Client: My target is a cupin type-2 domain-containing protein from Pseudomonadota, possibly just one domain of it.

Target: MPGPGETSLAIYDFPPDTVMQNPTDVGQMIEELGGALPGLFECFEPDHPGMHTTPTIDYGILLQGELWLELDNGEQKLIRPGEIVIQRGTRHAWRNKSDQIARALFVMIGMKRD

Starting antibody Fv: VH: QVQLQESGPGLVKPSETLSLTCTVSGGSLTDRLYFWGWIRQPPGKGLEWIGSIFNGEITFYNPSLKSRVTISVDTSKNQFSLKMNSMTAADTAVYYCAREYLRLIMGFGLYLSLYIDYWGQGTLVTVSS VL: QSALTQPPSVSGAPGQRVAISCTGSSANSGSALYVHWYQQLPRTAPKLLIYGFDLRASGVPDRFSGSQSGTSASLVITGLQPEDEADYFCQSFDNSLGAIVFGTGTKVTVL

Co-folded model of the target and the binder:
């Protein structure tokens, strides 16, 4: 997680949901990596797979494939390549309902704590 | 350009410890985009991952080998090493060092993948009495 | 440990198409089946061929392609050439174990 006012940039791959399964031990692996991925895994909800909230402003651009953005109220919006999504600490999930890999670039900007 | 070069003995006696070193040029062992690992291939057989090290300190090992394997780093020489205890004839193989590129994957959670973008040339290690 | 299953061999005449499947077990599906491919020419080190299912490594001809279908990945070689005769391995990462997992390997023979 980037600290307040700090930024991170990463490209994430989103395999089709049909090949994804709930991880049982991914948290152990991520925790053992130390500073590589601190805090992001803990933002995922155990009772709603894929749903997460981060203390960040996220600028996302879809590079390849398609993704559905699932919002807190269950509303889903289709995102196509070239479209930009801005998330301001929102509770959301990404769903890949296609049979192709999707790829998105995210810039995350740390928010001040409450 | 990254280059990886294995060095170490080609012959090890049964029950002894194998010690191999990989010298890295053109990259840093503490670059957080990469893991650095060891893979082996018995003659005429498939590939077996032995273990990897991240950021010069965090290690992961093949569970079937974990009790007898140690991977370590010497950042001053830009080298990483493999020690494998209690060698047997079944450990005869070509040993490769490798750079493993980290990919972030998102779905029902956060996941990782690694792929090997650079392999060493390999060194044959024979275990024989 | 866990293995990815590949056919032991496939063959084709020059110019033909061959396909190599890579199927994960349920032990590998604790994380996404996210597959990479390596080519190993005789008596050489493996080299990266396809990563992330369908991306070609630098210098790899476009007659090599990767794809996925459900929990399986495929490597396809079109326009088969004599120099394509090699062993091919798929590879994934087991997130629960923190382990690189190789497929069983496929020998491609050019007739």
């Amino acid at each position: 997680m980037p600290g307040p006012g700090e930024t991170s940039l990463a490209i994430y791959d989103f395999p089709p949901d049909t090949v994804m399964q709930n991880p049982t031990d991914v948290g152990q692996m991520i925790e053992e990596l130390g500073g590589a991925l601190p805090g992001l895994f803990e933002c995922f909800e155990p009772d709603h797979p894929g749903m997460h909230t981060t203390p960040t402003i996220d600028y996302g651009i879809l590079l390849q494939g398609e993704l559905w953005l699932e919002l807190d109220n269950g509303e889903q919006k289709l995102i196509r390549p070239g479209e930009i999504v801005i998330q301001r600490g929102t509770r959301h999930a990404w769903r890949n309902k296609s049979d192709q890999i999707a790829r998105a670039l995210f810039v995350m900007i740390g928010m001040k704590r409450d | 350009q990254v280059q990886l070069q294995e060095s170490g003995p080609g012959l090890v006696k049964p029950s002894e410890t194998l010690s191999l070193t990989c010298t890295v040029s053109g990259g840093s062992l503490t670059d957080r985009l990469y893991f650095w690992g060891w893979i082996r291939q018995p003659p005429g057989k498939g590939l077996e991952w032995i273990g990897s090290i991240f950021n010069g300190e965090i290690t992961f090992y093949n569970p079937s080998l974990k009790s007898r394997v140690t991977i370590s780093v010497d950042t001053s020489k830009n080298q990483f090493s493999l020690k494998m205890n209690s060698m047997t004839a079944a450990d005869t193989a070509v040993y490769y060092c490798a750079r493993e590129y980290l990919r972030l994957i998102m779905g029902f959670g956060l996941y990782l993948s690694l792929y090997i973008d650079y392999w060493g040339q390999g060194t044959l290690v024979t275990v024989s009495s | 440990q866990s293995a990815l299953t590949q056919p032991p061999s496939v063959s084709g005449a020059p110019g033909q198409r061959v396909a190599i499947s890579c199927t994960g077990s349920s032990a590998n599906s604790g994380s996404a089946l996210y597959v990479h491919w390596y080519q190993q020419l005789p008596r050489t080190a493996p080299k990266l061929l396809i990563y992330g299912f369908d991306l070609r490594a630098s210098g790899v001809p476009d007659r090599f392609s990767g794809s996925q279908s459900g929990t399986s990945a495929s490597l396809v070689i079109t326009g088969l050439q004599p120099e394509d005769e090699a062993d091919y391995f798929c590879q994934s990462f087991d997130n629960s174990l923190g382990a690189i997992v190789f497929g069983t390997g496929t020998k491609v023979t050019v007739l």

Where does the antibody sit?

Consultant: The long VH CDR3 lies against the target strand carrying Tyr12 and Asp13, pairing backbone to backbone, while VH Arg103 and VL Tyr34 engage the Asp13 side chain. Other residues cover helical Met29 and Leu33, and loops around Pro23 and Ile101. Numbering is sequential along each chain; binder residues carry VH or VL, and the rest are the target's. However believable, all structures and binding effects here are computed, not measured.

Client: What about VH Gly109 to Ser with VH Leu112 to Phe? The glycine grazes Phe44, and the leucine lies against Met29 and Leu37.

Consultant: This mutant is predicted to be advantageous and becomes the parent sequence. The serine meets Pro23, and the phenylalanine adds Ile30 and Leu33. Fuller hydrophobic packing may explain it, though neither swap is isolated.

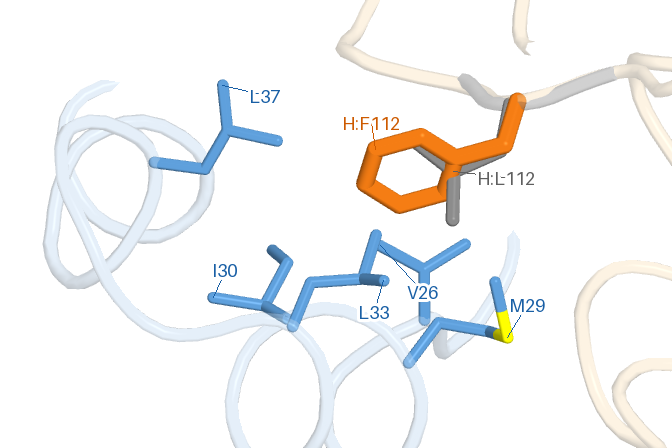
VH Leu112 to Phe near target Met29, Ile30, Leu33 and Leu37, with old side chain gray, new orange and target blue. Here and below, any dashes link polar atoms that lie close in one sampled model; the description keeps to bonds found in a majority of the models.

Client: Take VL Tyr34 to Ile and VL Leu55 to His. The tyrosine hydrogen-bonds to Asp13 and touches Pro15 and Ile101; the leucine also touches Ile101.

Consultant: That is computed to be strongly unfavorable. The histidine bonds to Asp13, but the isoleucine makes no lasting contact. One new bond probably cannot replace a ring that both bonds and packs.

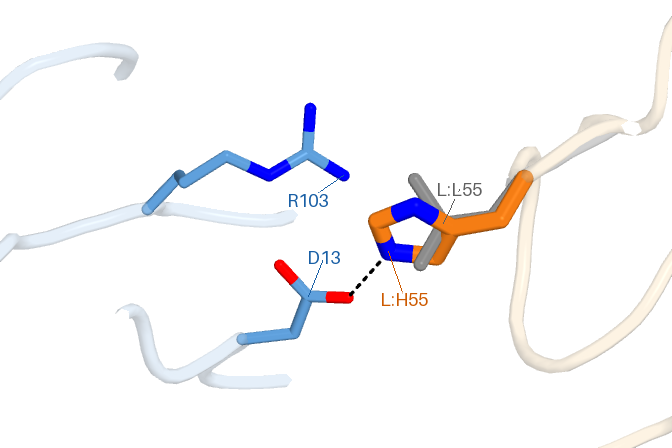
VL Leu55 to His near target Asp13 and Arg103, with the old binder overlaid on the new pose.

Client: And VH Arg103 to Trp with VL Gly98 to Thr? The arginine salt-bridges Asp13, close to the target's own Arg103; the glycine skims Met29.

Consultant: Together they are predicted to be severely damaging. Threonine packs against Met29 and tryptophan hydrogen-bonds to Asp13, but the salt bridge goes, as does VL Tyr34's bond. Charge pairing seems to outweigh relief from the like-charge neighbor.

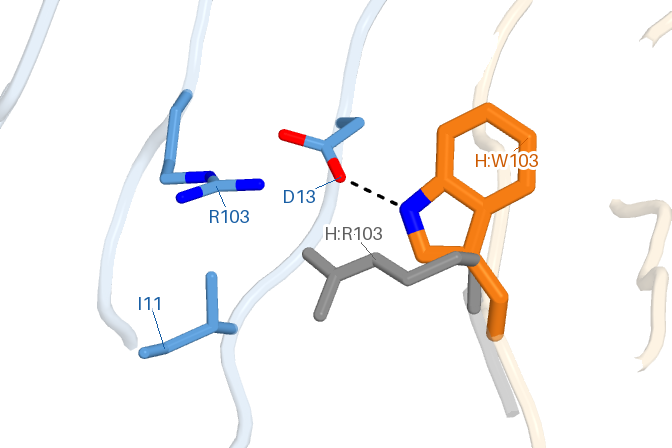
VH Arg103 to Trp near target Ile11, Asp13 and Arg103.

Client: VL Asn28 has no stable contact, and VL Leu33 just brushes Val19. What of VL Asn28 to Gln and VL Leu33 to Ile?

Consultant: The pair is computed to be unfavorable. Glutamine stays unengaged and isoleucine reaches Pro15 and Val19, but VL Phe53 loses Pro16 and Val19, and VH Tyr111 its bond to the Gln21 backbone. The branched side chain may unsettle nearby packing.

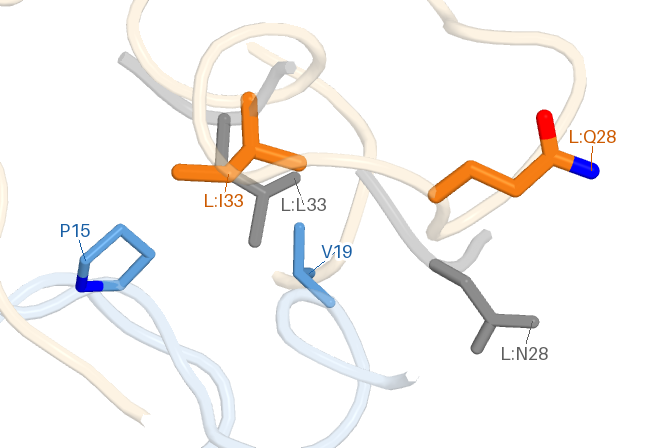
VL Leu33 to Ile and VL Asn28 to Gln with target Pro15 and Val19, the old binder overlaid on the new pose.

Client: Consider VH Ser109 to Gly with VL Tyr51 to Arg. The serine rests on Pro23; the framework tyrosine grazes target Arg103.

Consultant: This one is predicted to be very damaging. Glycine hardly reaches Pro23, arginine finds no partner, and VH Leu104 loses its backbone bond to Asp13. A looser loop or added positive charge near target Arg103 could be responsible.

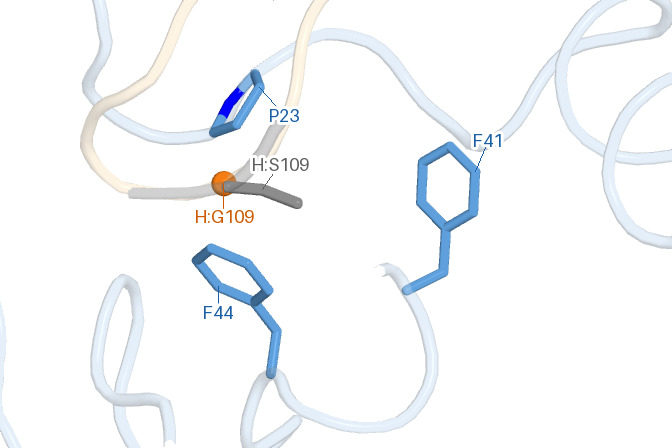
VH Ser109 to Gly near target Pro23, Phe41 and Phe44.

Client: How about VH Phe60 to Tyr and VH Phe108 to Tyr? The first touches Met29 and Glu32; the second touches Met20 and Pro49 and bonds to Gly50 through its backbone.

Consultant: Adding both hydroxyls is computed to be unfavorable. VH Tyr60 bonds to Glu32 but leaves Met29, while VH Tyr108 adds Asp17 and Gln21. The pose shifts and VH Leu104 loses its Asp13 bond, which may cancel those gains.

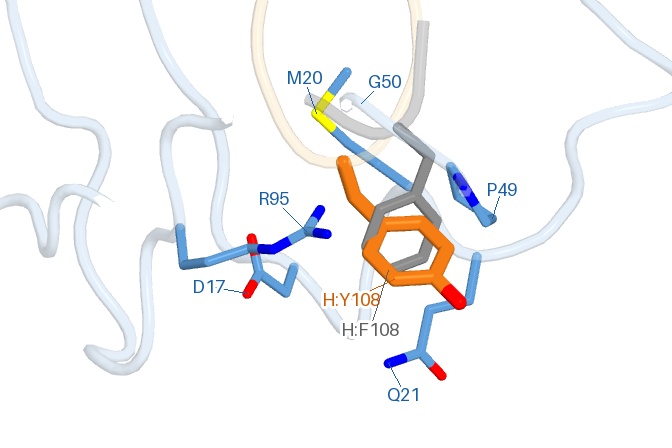
VH Phe108 to Tyr near target Asp17, Met20, Gln21 and Pro49.

Client: What about VH Ser109 to Val, at Pro23, with VL Ser29 to Ala, where serine skims Thr24?

Consultant: They are predicted to be tolerated, leaving the parent sequence in place. Alanine makes no lasting contact, and valine touches Met20, Pro23 and Pro49. The binder shifts and VH Leu104 loses Tyr12 and its Asp13 bond, perhaps offsetting the extra packing.

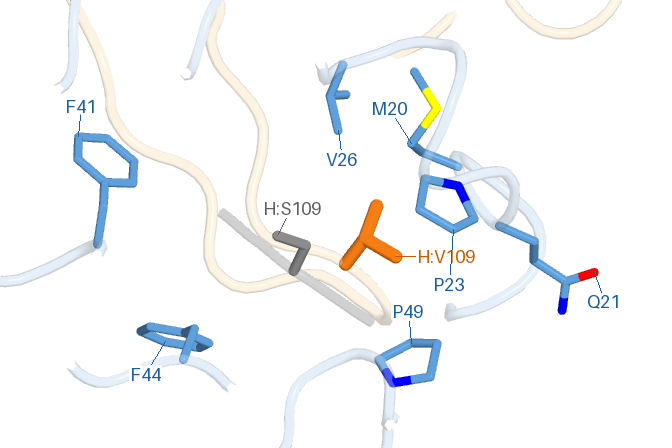
VH Ser109 to Val near target Met20, Pro23 and Pro49.

Client: Suppose VH Arg103 to Phe, at the Asp13 salt bridge, comes with VL Ser26 to Val, where serine is off the interface.

Consultant: That mutant is predicted to be damaging. Valine stays clear, and phenylalanine merely lies against Asp13. Both mutants with an aromatic here fall behind, suggesting that the carboxylate prefers a positive partner.

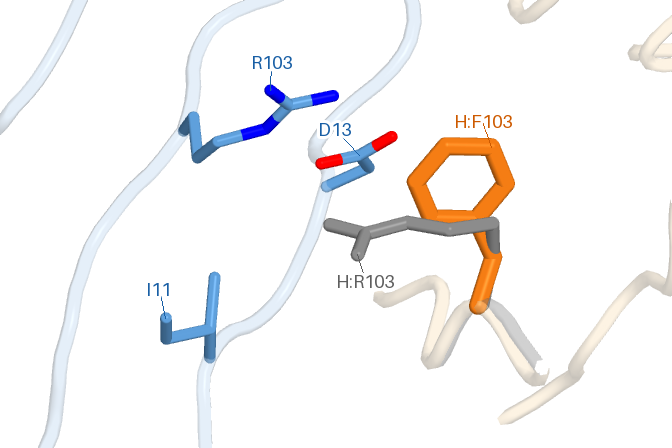
VH Arg103 to Phe near target Ile11, Asp13 and Arg103.

Client: And VH Phe60 to Val with VL Phe53 to Tyr? The former covers Met29 and Glu32, the latter Pro16 and Val19.

Consultant: These are computed to be neutral, so the parent sequence stays. Valine keeps Met29, and tyrosine moves to Ile101. Apparently a smaller nonpolar residue can serve at VH position 60.

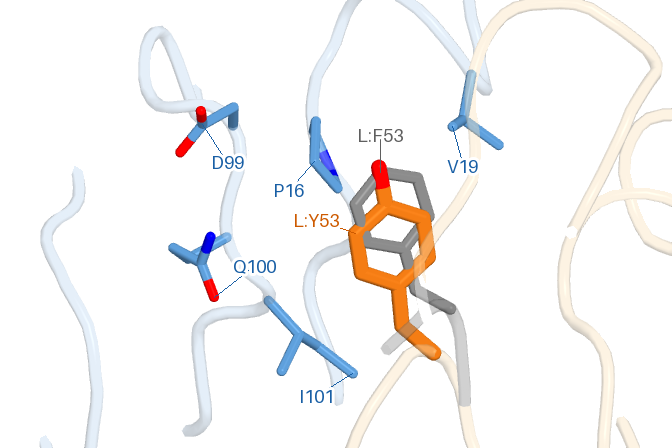
VL Phe53 to Tyr near target Pro16, Val19 and Ile101.

Client: What happens with VL Tyr34 to Arg and VL Gly52 to Trp? The tyrosine holds Asp13, Pro15 and Ile101, while the glycine only brushes Ile101.

Consultant: The exchange is computed to be unfavorable. Tryptophan takes over the Asp13 bond and Ile101 packing, but arginine only grazes Pro15 and forms no salt bridge. The tyrosine's placement seems hard to reproduce.

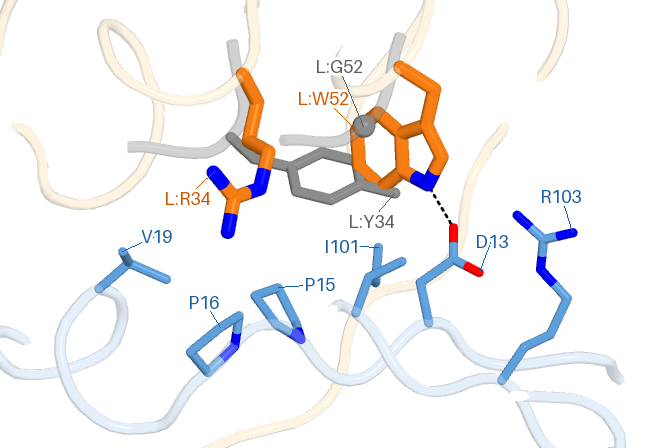
VL Tyr34 to Arg and VL Gly52 to Trp near target Asp13, Pro15 and Ile101.

Client: VL Phe53 sits on Pro16 and Val19, and VL Asn95 on Val26. How do VL Phe53 to Arg and VL Asn95 to Arg fare?

Consultant: They are predicted to be severely damaging, and the binder cannot be placed reliably. Long charged side chains may suit these nonpolar spots poorly, but there are no dependable contacts to check.

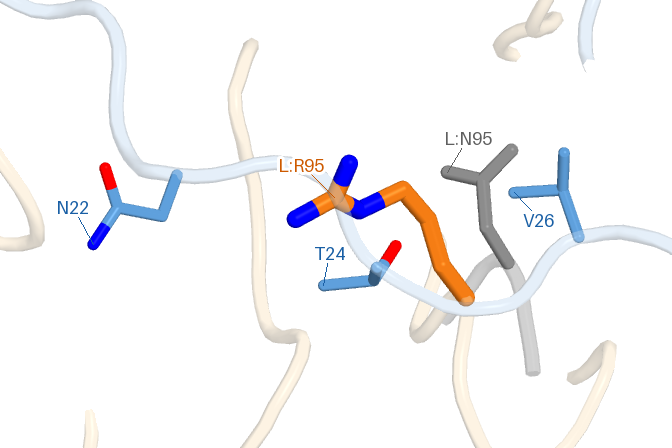
VL Asn95 to Arg near target Asn22, Thr24 and Val26, with the mutant overlaid on the earlier pose.

Client: Take VH Phe108 to Asp with VL Asp54 to Met. The phenylalanine touches Met20 and Pro49, with its backbone bonded to Gly50; the aspartate grazes Gln100.

Consultant: This combination is computed to be favorable and becomes the parent sequence. VH Asp108 keeps Pro49 and the backbone bond, which needs no ring, while VH Ile105 picks up Met20. Methionine packs against Gln100 and Ile101, plausibly suiting them better than a charge, though either swap could drive the gain.

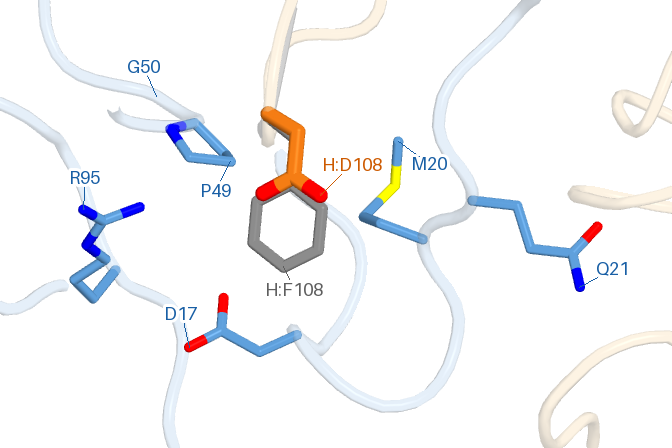
VH Phe108 to Asp near target Met20, Pro49, Gly50 and Arg95.

Client: What of VH Phe112 to Leu and VL Phe53 to Gly? The VH ring now covers Met29, Ile30 and Leu37; the VL ring, Pro16, Val19 and Ile101.

Consultant: Losing both rings is predicted to be tolerated, without displacing the parent sequence. Leucine packs against Met29 and Leu33, whereas glycine loses contact. Neither ring looks essential, so the earlier gain need not have come from VH Phe112.

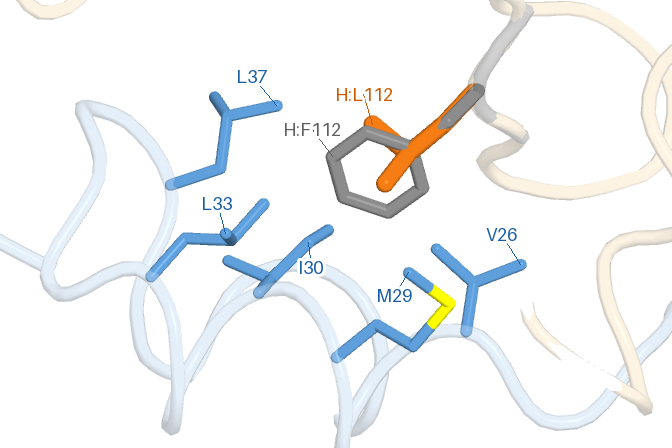
VH Phe112 to Leu near target Met29, Ile30, Leu33 and Leu37.

Client: And VH Phe35 to Ser with VH Tyr111 to Thr? The phenylalanine touches Met29 and Leu33; the tyrosine touches Met20, Asn22 and Pro23 and bonds to the Gln21 backbone.

Consultant: The parent sequence stands, as this is computed to be neutral. Serine disengages and threonine keeps only Pro23. The contacts don't explain why so much loss costs so little.

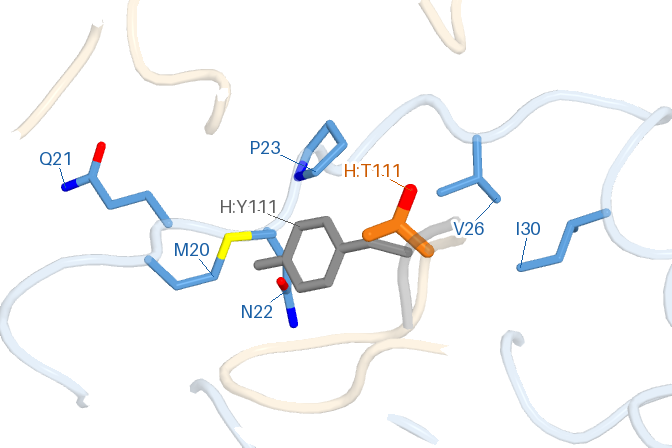
VH Tyr111 to Thr near target Met20, Gln21, Asn22 and Pro23.

Client: Consider VH Leu104 to Phe and VH Leu110 to Val. The first touches Tyr12 and Leu37, with a backbone bond to Asp13; the second touches Tyr12, Leu40, Phe41 and Phe44.

Consultant: The pair is predicted to be advantageous and becomes the parent sequence. Both keep their contacts, phenylalanine adds Ala10, and VH Arg32 bonds to the Leu33 backbone. A larger and a smaller side chain may fit better together around Tyr12.

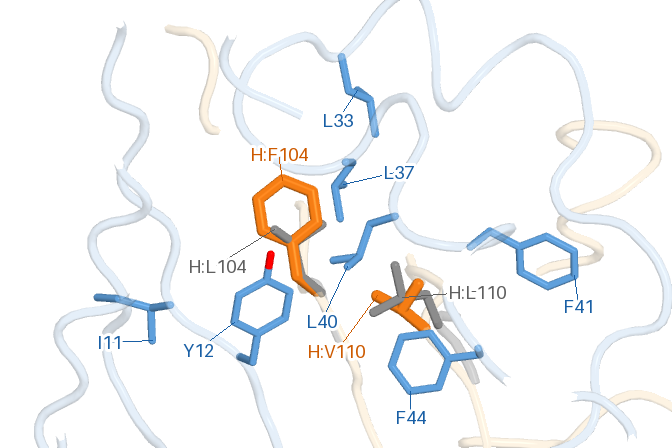
VH Leu104 to Phe and VH Leu110 to Val near target Tyr12, Leu37, Leu40, Phe41 and Phe44.

Client: What about VH Phe104 to Leu with VH Tyr111 to Phe? The phenylalanine spans Ala10, Tyr12 and Leu37 and keeps the Asp13 backbone bond; the tyrosine now touches just Pro23.

Consultant: That is predicted to be tolerated, and the parent sequence is unchanged. Leucine gives up Ala10 and VH Arg32 loses its bond, while VH Phe111 adds Met20 and Asn22. These may balance, or VH Val110 may have supplied the previous gain.

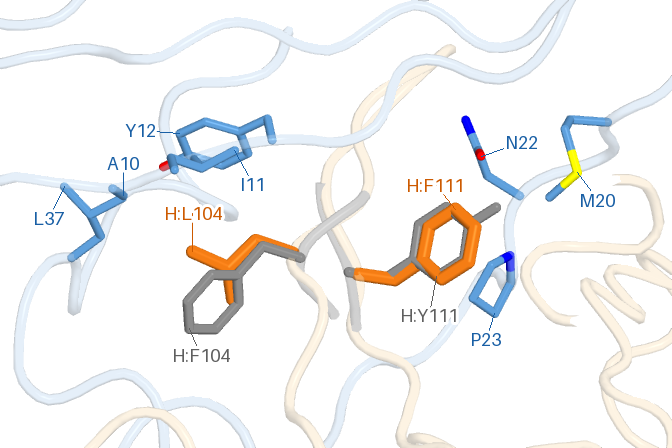
VH Phe104 to Leu and VH Tyr111 to Phe near target Ala10, Tyr12, Met20 and Pro23.

Client: Which design comes out best overall?

Consultant: The one carrying VH Phe104, VH Asp108, VH Ser109, VH Val110, VH Phe112 and VL Met54. It is predicted to bind far better than the start, with a confidently modelled interface.

Its sequence: VH: QVQLQESGPGLVKPSETLSLTCTVSGGSLTDRLYFWGWIRQPPGKGLEWIGSIFNGEITFYNPSLKSRVTISVDTSKNQFSLKMNSMTAADTAVYYCAREYLRFIMGDSVYFSLYIDYWGQGTLVTVSS VL: QSALTQPPSVSGAPGQRVAISCTGSSANSGSALYVHWYQQLPRTAPKLLIYGFMLRASGVPDRFSGSQSGTSASLVITGLQPEDEADYFCQSFDNSLGAIVFGTGTKVTVL

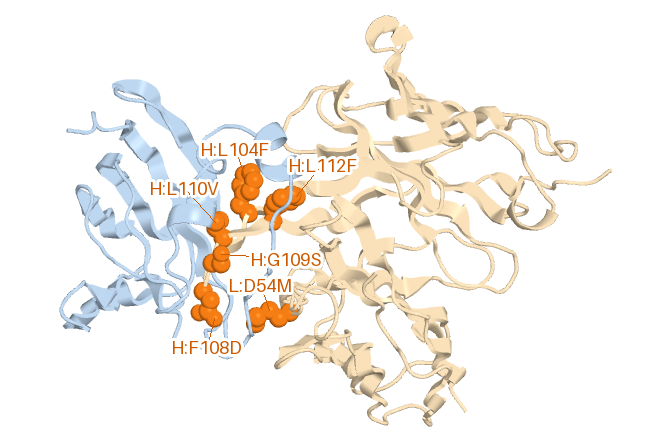
The whole final complex, target pale blue and binder pale orange, with side chains changed from the start as orange spheres.

Client: So what does this target want?

Consultant: The predictions favor surrounding Asp13 with the charge of VH Arg103, the hydroxyl and ring of VL Tyr34, and backbone bonds from VH positions 104 and 106. They favor nonpolar side chains at VH 104, 106 and 110 around Tyr12, at VH 112 against the Met29 helix, and at VL 54 against Ile101. A compact serine or valine suits VH 109, and aspartate at VH 108 retains the Gly50 backbone bond. The rings at VH 35, 60 and 111 and VL 53 seem replaceable.

Since all swaps come in pairs, individual roles remain inferences. Still, the predictions argue against aromatics at VH 103, replacing VL Tyr34, adding arginines on the VL face, and gaining peripheral contacts at the expense of the Asp13 bonds.